Editing a minibinder against an arsenical resistance operon repressor

The target is the arsenical resistance operon repressor from Pseudomonadota.

Target sequence: MYSEGTMLDTLTFLKCLAEPTRLNAMLLLQQEGELCVCELTEALGESQPKVSRHLAQLRQCGLLLDSREGQWVYYRLHPELPAWAQGLLREAGLGGNAALAAAKAALGAMANRPGKRCC

Starting binder: SLEDFAGMSPEEAERALGMRAYEVEHIANAAIAAVKEGREDYDVDEAETILEVRIEVLKAFLAATPKSDKKKRKILQENIDFFEGKLEKLRAAR

Predicted structure:
């Protein structure tokens, strides 16, 4: 959460993204909007506990929000993410990334995934 | 794994884990279900580690909380009991 006494700086942003799973999670969320933990787990190809740890670290950095619906957890980019950070993320997504391409393909192959609903 | 948290104080481990109670609860429930269903594709070892770290952090906070602060101590103890119950169920199912 961004507050008057807390601001995201470039180095903190880049440090938080300097891990393949965290980077690809953010890129997927930017492109998809909101994803549940099961969708992110399937797309990123790691176990749910490890994916959940990475998502928690991104939240601590102020880069995403989480919510609960029943027993399911959902994630999205922080709505107050600065325009410069969103721009850097978009450019990073353009750079060609085999892991991201595989993640998008896996997400697209998930059955019964209308409108980014949780499995 | 526990080695990801080695050498950390309780406060450092809590920040490194950074998970909400419902995120840990979700992982615990999913791990228990995976073991009972005989699934081998769920990383139960990592789930167990997350539970262990959560419990140890809560116990450290309880130990550091003044006995006069009964409300905070009760909340901490209730959370410890809750997650220890999940860990016990997970270990019993394995």
């Amino acid at each position: 959460m961004y507050s008057e006494g807390t601001m995201l700086d470039t180095l903190t942003f880049l440090k938080c993204l300097a891990e393949p799973t965290r980077l690809n999670a953010m890129l997927l969320l930017q492109q998809e909007g909101e994803l549940c933990v099961c969708e992110l787990t399937e797309a990123l190809g790691e176990s749910q506990p490890k994916v959940s740890r990475h998502l928690a670290q991104l939240r601590q950095c102020g880069l995403l929000l989480d919510s609960r619906e029943g027993q399911w957890v959902y994630y999205r980019l922080h709505p107050e993410l600065p325009a410069w950070a969103q721009g850097l993320l978009r450019e990073a997504g353009l750079g060609g990334n085999a892991a991201l391409a595989a993640a998008k393909a896996a997400l697209g192959a998930m059955a019964n995934r209308p409108g980014k609903r949780c499995c | 794994s526990l080695e990801d948290f080695a050498g950390m104080s309780p406060e450092e481990a809590e920040r490194a884990l950074g998970m909400r109670a419902y995120e840990v609860e979700h992982i615990a429930n999913a791990a228990i279900a995976a073991v009972k269903e005989g699934r081998e594709d769920y990383d139960v070892d990592e789930a167990e580690t997350i539970l262990e770290v959560r419990i140890e952090v809560l116990k450290a906070f309880l130990a550091a909380t003044p006995k006069s602060d009964k409300k905070k101590r009760k909340i901490l103890q209730e959370n410890i009991d809750f997650f220890e119950g999940k860990l016990e169920k997970l270990r019993a199912a394995r």

All structures and outcomes here are computed, and none is measured by experiment.

The binder's M19 sits in a loop and rests against the target's S52. Does M19->F favour binding or disfavour it? The prediction strongly disfavours it. The model cannot place this variant on the target with confidence, so there are no new contacts to read. A rigid ring may be harder to accommodate here than a flexible methionine. The starting design remains the baseline.

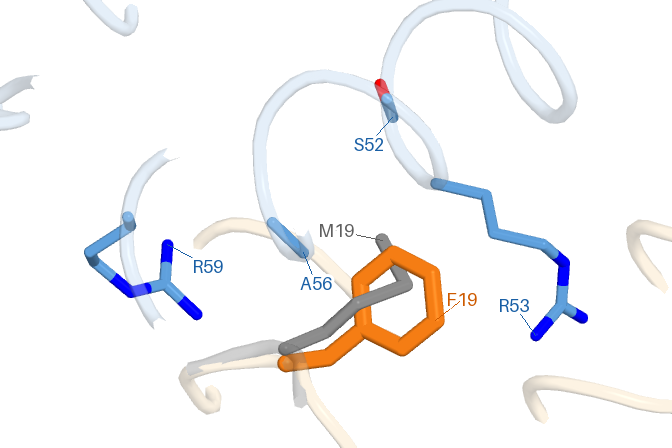
M19->F beside target S52, R53, A56 and R59, with the old side chain in gray, the new one in orange and the target's residues in blue. Throughout, dashed lines are the polar contacts of just the one model drawn; the text counts only contacts that most of the models share.

Say we make M19->F together with D4->E and H26->S. The binder's D4 is in a loop with no lasting target contact, while H26, in helix 2, hydrogen bonds to the backbone of target Q71 and lies against W72 and V73. Gain, loss, or no real change? A predicted gain, and all three edits enter the baseline. F19 spreads across the target helix at S52, R53 and A56, S26 hydrogen bonds to target Q48, and E4 stays unengaged. Perhaps the smaller serine lets the binder settle in a way that suits the ring, but no edit can take the credit alone. An edit that fares badly by itself can still belong to a better combination.

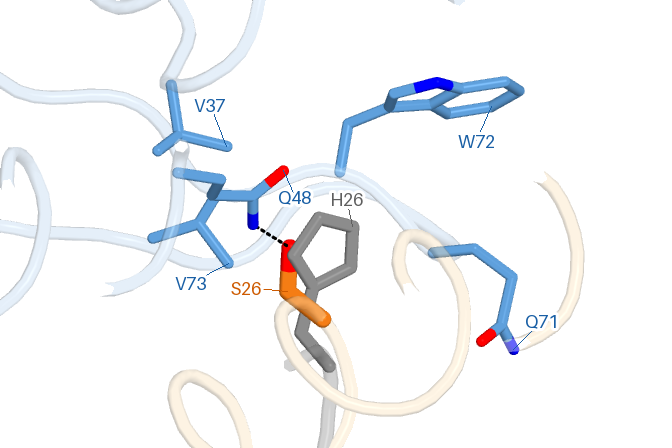
H26->S with target V37, Q48, Q71, W72 and V73.

In helix 2, the binder's E25 forms a salt bridge with target R68. What does E25->K do to binding strength? It is predicted to decrease, so E25 stays. The lysine finds no steady partner, and binder F19 also loses touch with target A56. The likely cause is the charge reversal, which replaces an attraction to the arginine with repulsion.

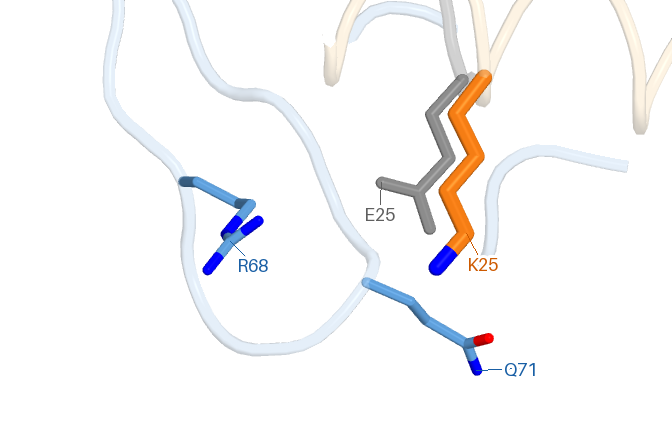
E25->K with target R68 and Q71.

The binder's E3, in the opening loop, makes no regular contact with the target. Is E3->A favourable or unfavourable? Favourable, the model says, and A3 joins the baseline. The alanine makes no steady contact either, so the contacts do not explain the improvement.

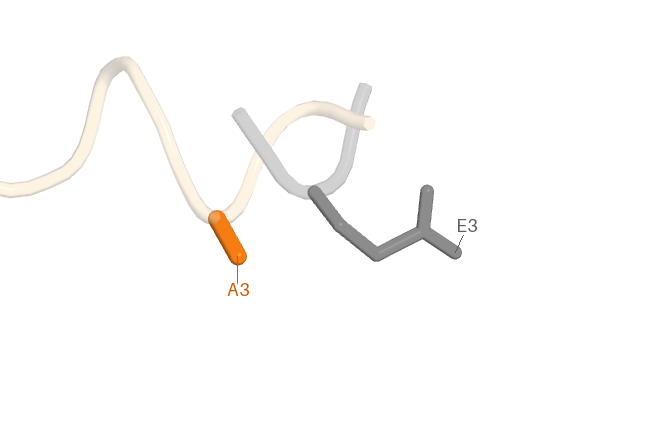
E3->A, with no target residue near enough to draw.

Suppose we combine F19->R, E23->D and Y42->F. The binder's F19 covers target S52, R53 and A56. Its E23, in helix 2, forms a salt bridge with target R59 and a hydrogen bond with Y75, and its loop residue Y42 leans on target Q48 and P49. Does binding gain, lose or hold steady? The prediction is a large loss, with no reliable placement, and the baseline stands. An arginine near target R53 and R59 could be repelled, and a shorter acid might miss its partners, but this step cannot separate the three edits.

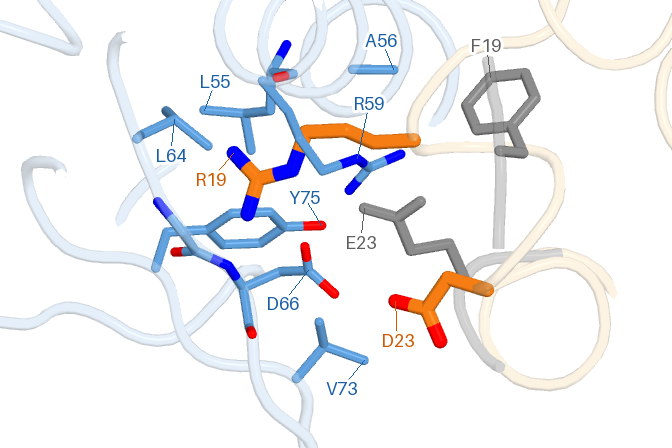
F19->R and E23->D laid onto the baseline's pose, with target L55, A56, R59, L64, L65, D66, V73 and Y75.

How does F19->E alone affect binding strength, with an acid replacing the binder's ring over target S52, R53 and A56? Predicted strength falls sharply, and F19 is kept. No trustworthy complex emerges. The nearby target arginines might seem to invite a negative charge, but this spot probably needs nonpolar surface against the helix, and a carboxylate is costly to shield from water.

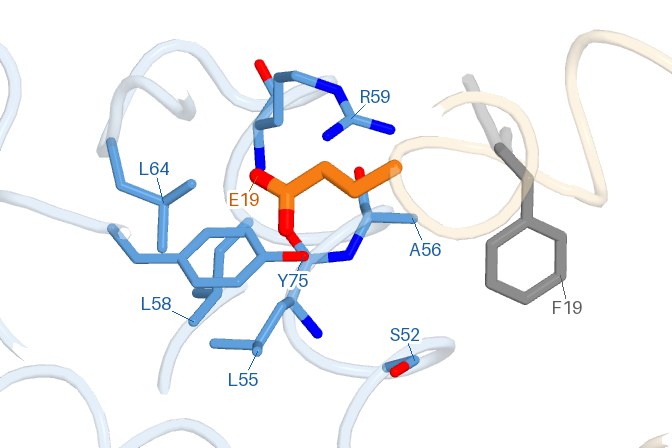
F19->E laid onto the baseline's pose, with target S52, L55, A56, L58, R59, L64 and Y75.

The binder's S26 hydrogen bonds to target Q48. Does S26->N help or hurt? It hurts in the model, so serine stays. The asparagine keeps a hydrogen bond to Q48 and adds contact with target V73, but the neighbouring binder residue I27 no longer rests on Q48. The larger side chain may nudge helix 2 out of its best position, at a cost the added contact does not repay.

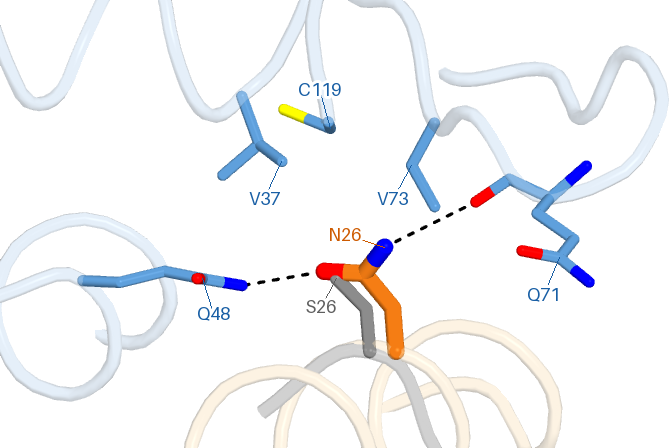
S26->N with target V37, Q48, Q71, V73 and C119.

One turn along helix 2, the binder's A30 only grazes target Q48. Say we put in A30->G: gain, loss, or much the same? A computed gain, and G30 is carried forward. The glycine itself still just brushes Q48, but binder Y42 now hydrogen bonds to that residue, and binder D43 gains a backbone hydrogen bond with target S47. Glycine usually destabilises a helix, yet removing the methyl group here may let the binder's nearby loop close in on the target.

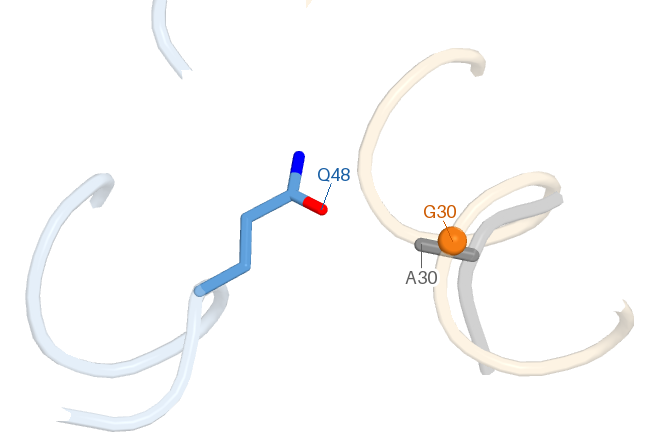
A30->G beside target Q48.

The binder's loop residue S9 has no stable contact with the target. What is the impact of S9->T on binding strength? Predicted strength is essentially unaffected, and the baseline keeps S9. Threonine also stays clear of the target, as one might expect for a conservative swap outside the interface.

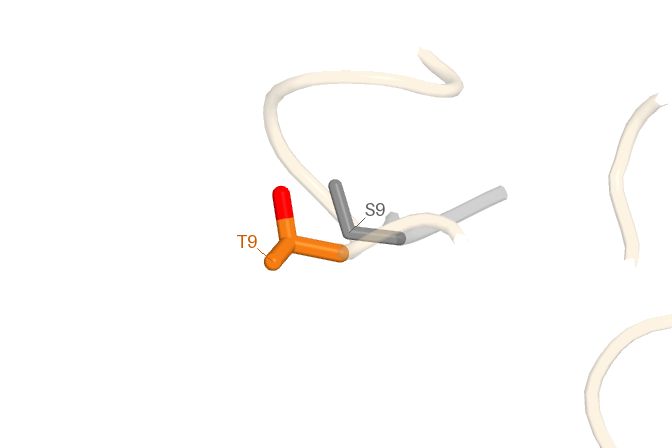
S9->T, with no target residue within drawing range.

Farther along helix 2, the binder's A33 also lacks a steady partner on the target. Does A33->Q favour binding or disfavour it? Neither, it seems from the prediction, so A33 stays. Even the longer glutamine finds nothing to hold consistently.

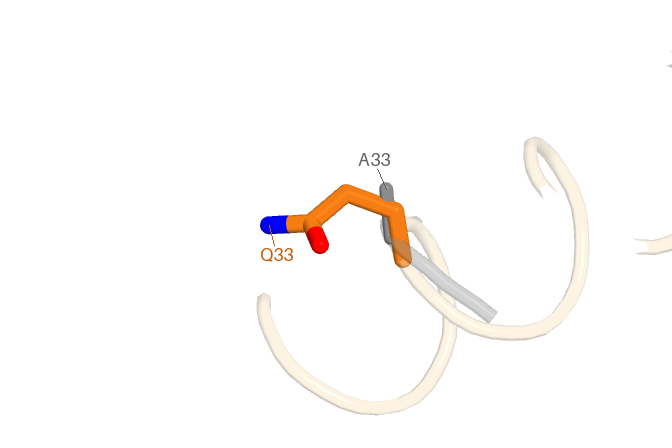
A33->Q, with no target residue close enough to show.

Say we engineer E14->S, R15->N and S26->D together. In the binder's helix 1, E14 has no regular target contact and R15 makes a backbone hydrogen bond with target Q60, while S26 hydrogen bonds to target Q48. Gain, loss, or no real change? A predicted loss, which leaves the baseline as it is. The new residues only skim the target, S14 at Q60, N15 at R53 and Q57, and D26 at Q48. Binder Y42 loses its hydrogen bond to Q48, and binder Y22 slips off target D66 and S67. Binder D43 gains a salt bridge with target K50 and binder I50 settles on target P49, evidently without making up the difference. Weaker bonding around Q48 is a plausible cause, though the edits are not tested separately.

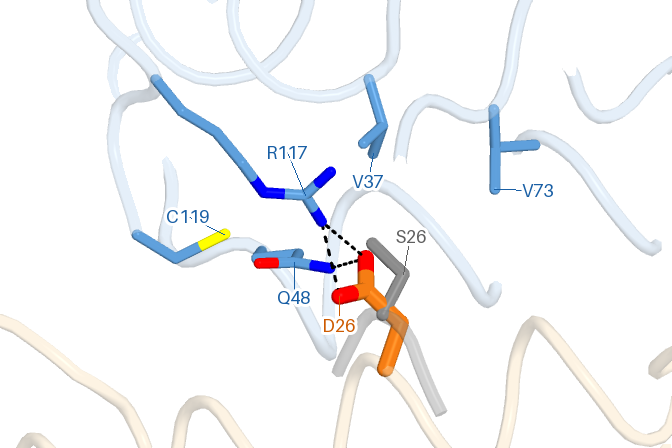
S26->D with target V37, Q48, V73, R117 and C119.

The next step combines F19->I, D41->F and I50->K. The binder's F19 lies over target S52, R53 and A56, its loop residue D41 just reaches target S47, and its I50, in helix 3, lightly touches target P49 and R53. What happens to binding strength? It drops steeply in the prediction, with no convincing complex, and none of the edits is kept. A branched isoleucine may not cover what the ring does, and a lysine could be unwelcome near target R53, but the blame cannot be assigned.

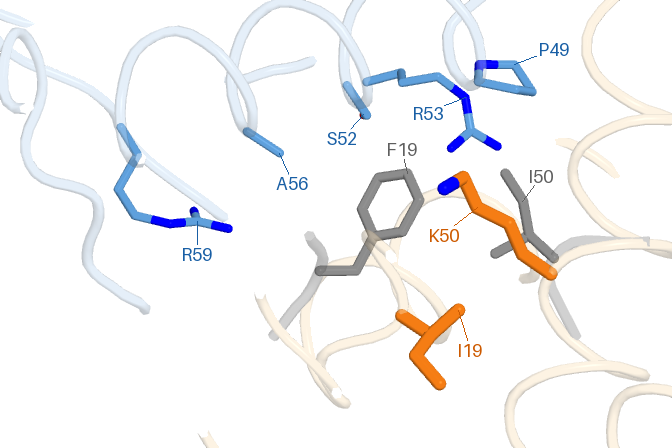
F19->I and I50->K laid onto the baseline's pose, with target P49, S52, R53, A56 and R59.

The binder's loop residue D43 has a backbone hydrogen bond with target S47. Does D43->E work for binding or against it? Strongly against, by the model's estimate, so D43 stays. The glutamate still touches S47, but the hydrogen bond is gone. The shorter aspartate may help hold the loop in a shape that permits this bond, although the visible change is small for so large an effect.

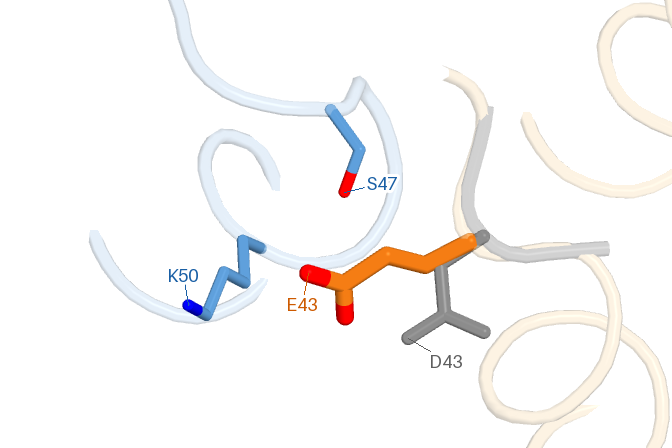
D43->E with target S47 and K50.

In helix 1, the binder's L17 makes no sustained contact with the target. If we introduce L17->Q, do we get a gain, a loss or no real change? A predicted gain, and Q17 enters the baseline. The glutamine has no steady target contact either. It might influence the adjoining binder loop, which does meet the target, but the contacts offer no explanation.

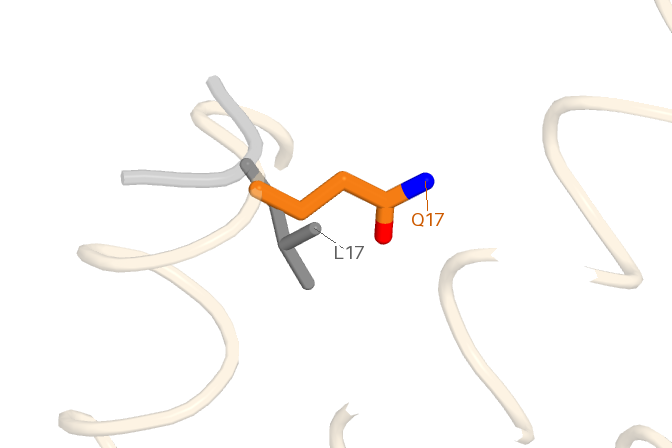
L17->Q, with no target residue near enough to appear.

Now take G7->R, F19->Y and R20->Y, all in binder loops. G7 has no steady target contact, and F19 sits on target S52, R53 and A56. R20 forms a salt bridge with target D66 and lies against target R59 despite their shared charge. How does binding strength respond? It is predicted to fall a long way, and the baseline is unchanged. The model finds no dependable pose. Giving up the bridge to D66 is one possible reason, but the added hydroxyl at binder position 19 or the loss of a flexible glycine could also matter.

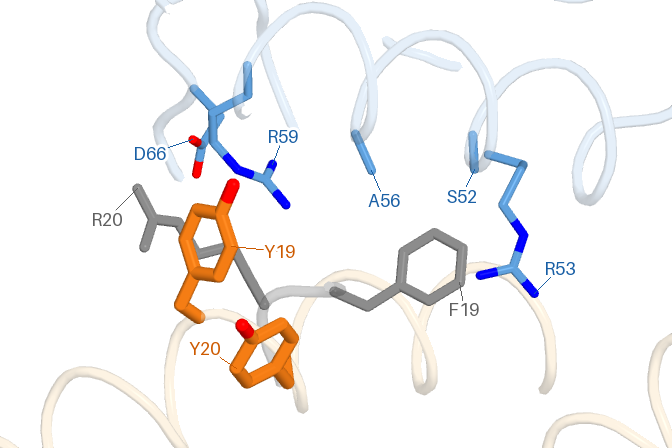
F19->Y and R20->Y laid onto the baseline's pose, with target S52, R53, A56, R59 and D66.

The binder's loop residue G18 makes a backbone hydrogen bond with target R59. Is G18->M good for binding or bad for it? Very bad, in the prediction, and glycine is retained. The methionine keeps the hydrogen bond and even adds contact with target A56, so the contacts do not account for the loss. The loop may need a backbone shape that comes easily only to glycine.

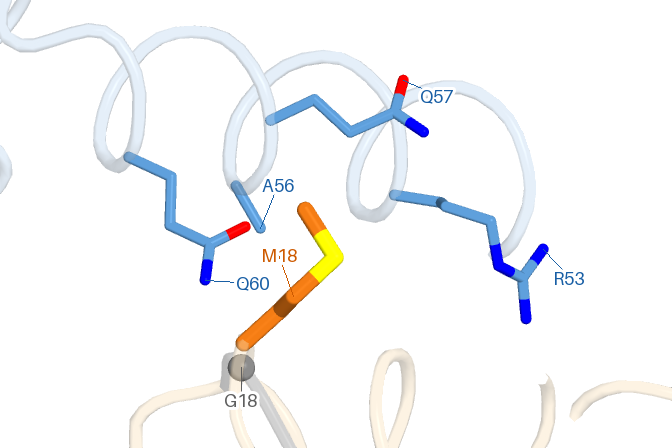
G18->M with target R53, A56, Q57 and Q60.

Say we make E23->D by itself. The binder's E23 pairs with target R59 and hydrogen bonds to target Y75, while lying close to the like charge of target D66. Gain, loss, or little difference? A large predicted loss, with no confident placement, so E23 stays. The charge is the same, which suggests that reach is what counts: aspartate is one methylene shorter and may not get to R59 and Y75. This edit could by itself account for the earlier result with F19->R and Y42->F.

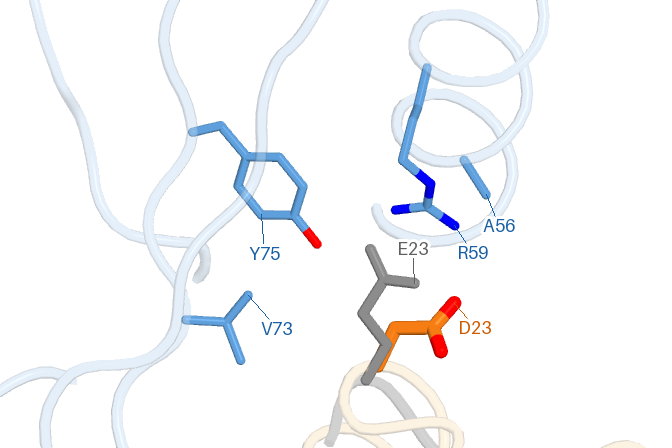
E23->D laid onto the baseline's pose, with target A56, R59, V73 and Y75.

In helix 2, the binder's I27 nestles against target P49 and S52. What effect does I27->Y have on binding strength? Computed strength decreases greatly, and I27 is kept. The model cannot settle on a complex. A long, rigid tyrosine is probably too much for a space that isoleucine already fills.

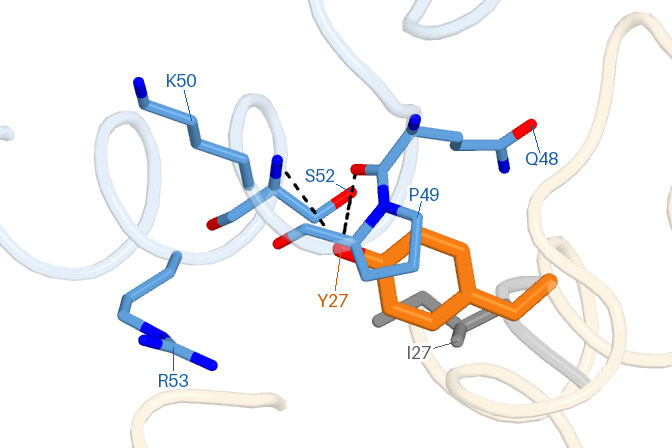
I27->Y with target Q48, P49, K50, S52 and R53.

Consider G7->Q, F19->Q and Y42->N together. The binder's G7 has no lasting target contact, F19 covers target S52, R53 and A56, and Y42 lies on target Q48 and P49 while hydrogen bonding to Q48. Does the set favour binding or disfavour it? The prediction strongly disfavours it and gives no reliable pose, so the baseline holds. Swapping both interface rings for smaller polar groups likely removes important packing, though each edit's share is unknown.

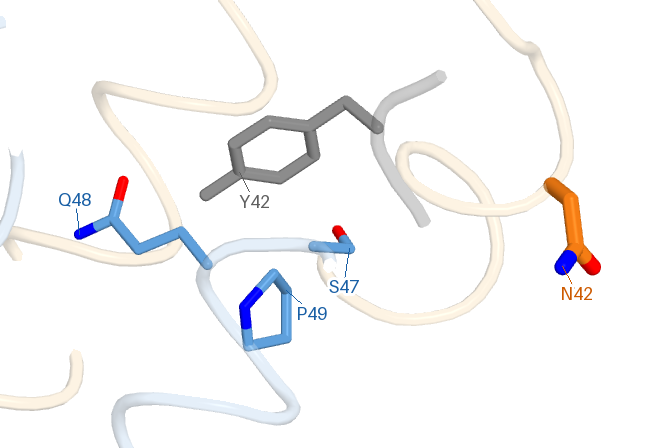
Y42->N laid onto the baseline's pose, with target S47, Q48 and P49.

The best design overall carries E3->A, D4->E, L17->Q, M19->F, H26->S and A30->G. It is predicted to bind far better than the starting design, and its interface is modelled with confidence.

Final binder: SLAEFAGMSPEEAERAQGFRAYEVESIANGAIAAVKEGREDYDVDEAETILEVRIEVLKAFLAATPKSDKKKRKILQENIDFFEGKLEKLRAAR

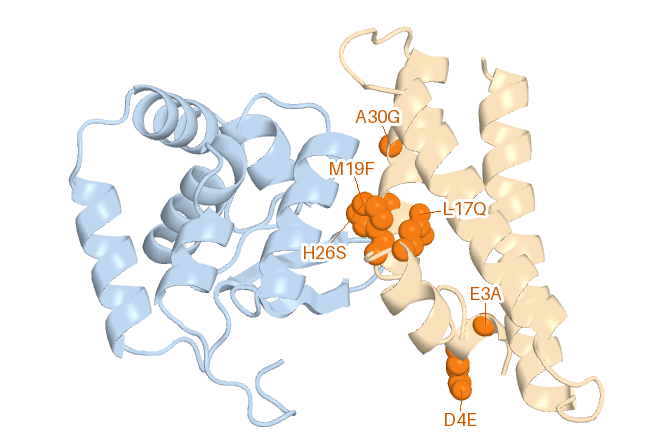
The whole final complex, with the target in pale blue, the binder in pale orange and the side chains that differ from the start as orange spheres.

Along the target helix, the predictions favour nonpolar side chains of the right size: binder F19 over target S52, R53 and A56, and binder I27 against target P49 and S52. The phenylalanine is favoured only in company, having arrived with S26 and E4. Around target Q48 they favour small residues, serine at binder position 26 and glycine at 30, with binder Y42 bonding to Q48 and binder D43 to target S47.

The target's arginines are met by binder glutamates: E23 for R59, E25 for R68 and E46 for R53. Binder R20 and Y22 engage target D66, and binder G18 makes a backbone hydrogen bond with R59. Of these, only G18, E23 and E25 are tested singly, and the predictions favour keeping each. Outside the interface, they also prefer A3 and Q17 in the binder, for unclear reasons.

The binder changes that the predictions discourage are added bulk at positions 18, 26 and 27, an acid at 19 and a positive charge at 25. They also discourage treating aspartate and glutamate as interchangeable, since this target appears to want the longer acid at binder position 23 and the shorter one at 43.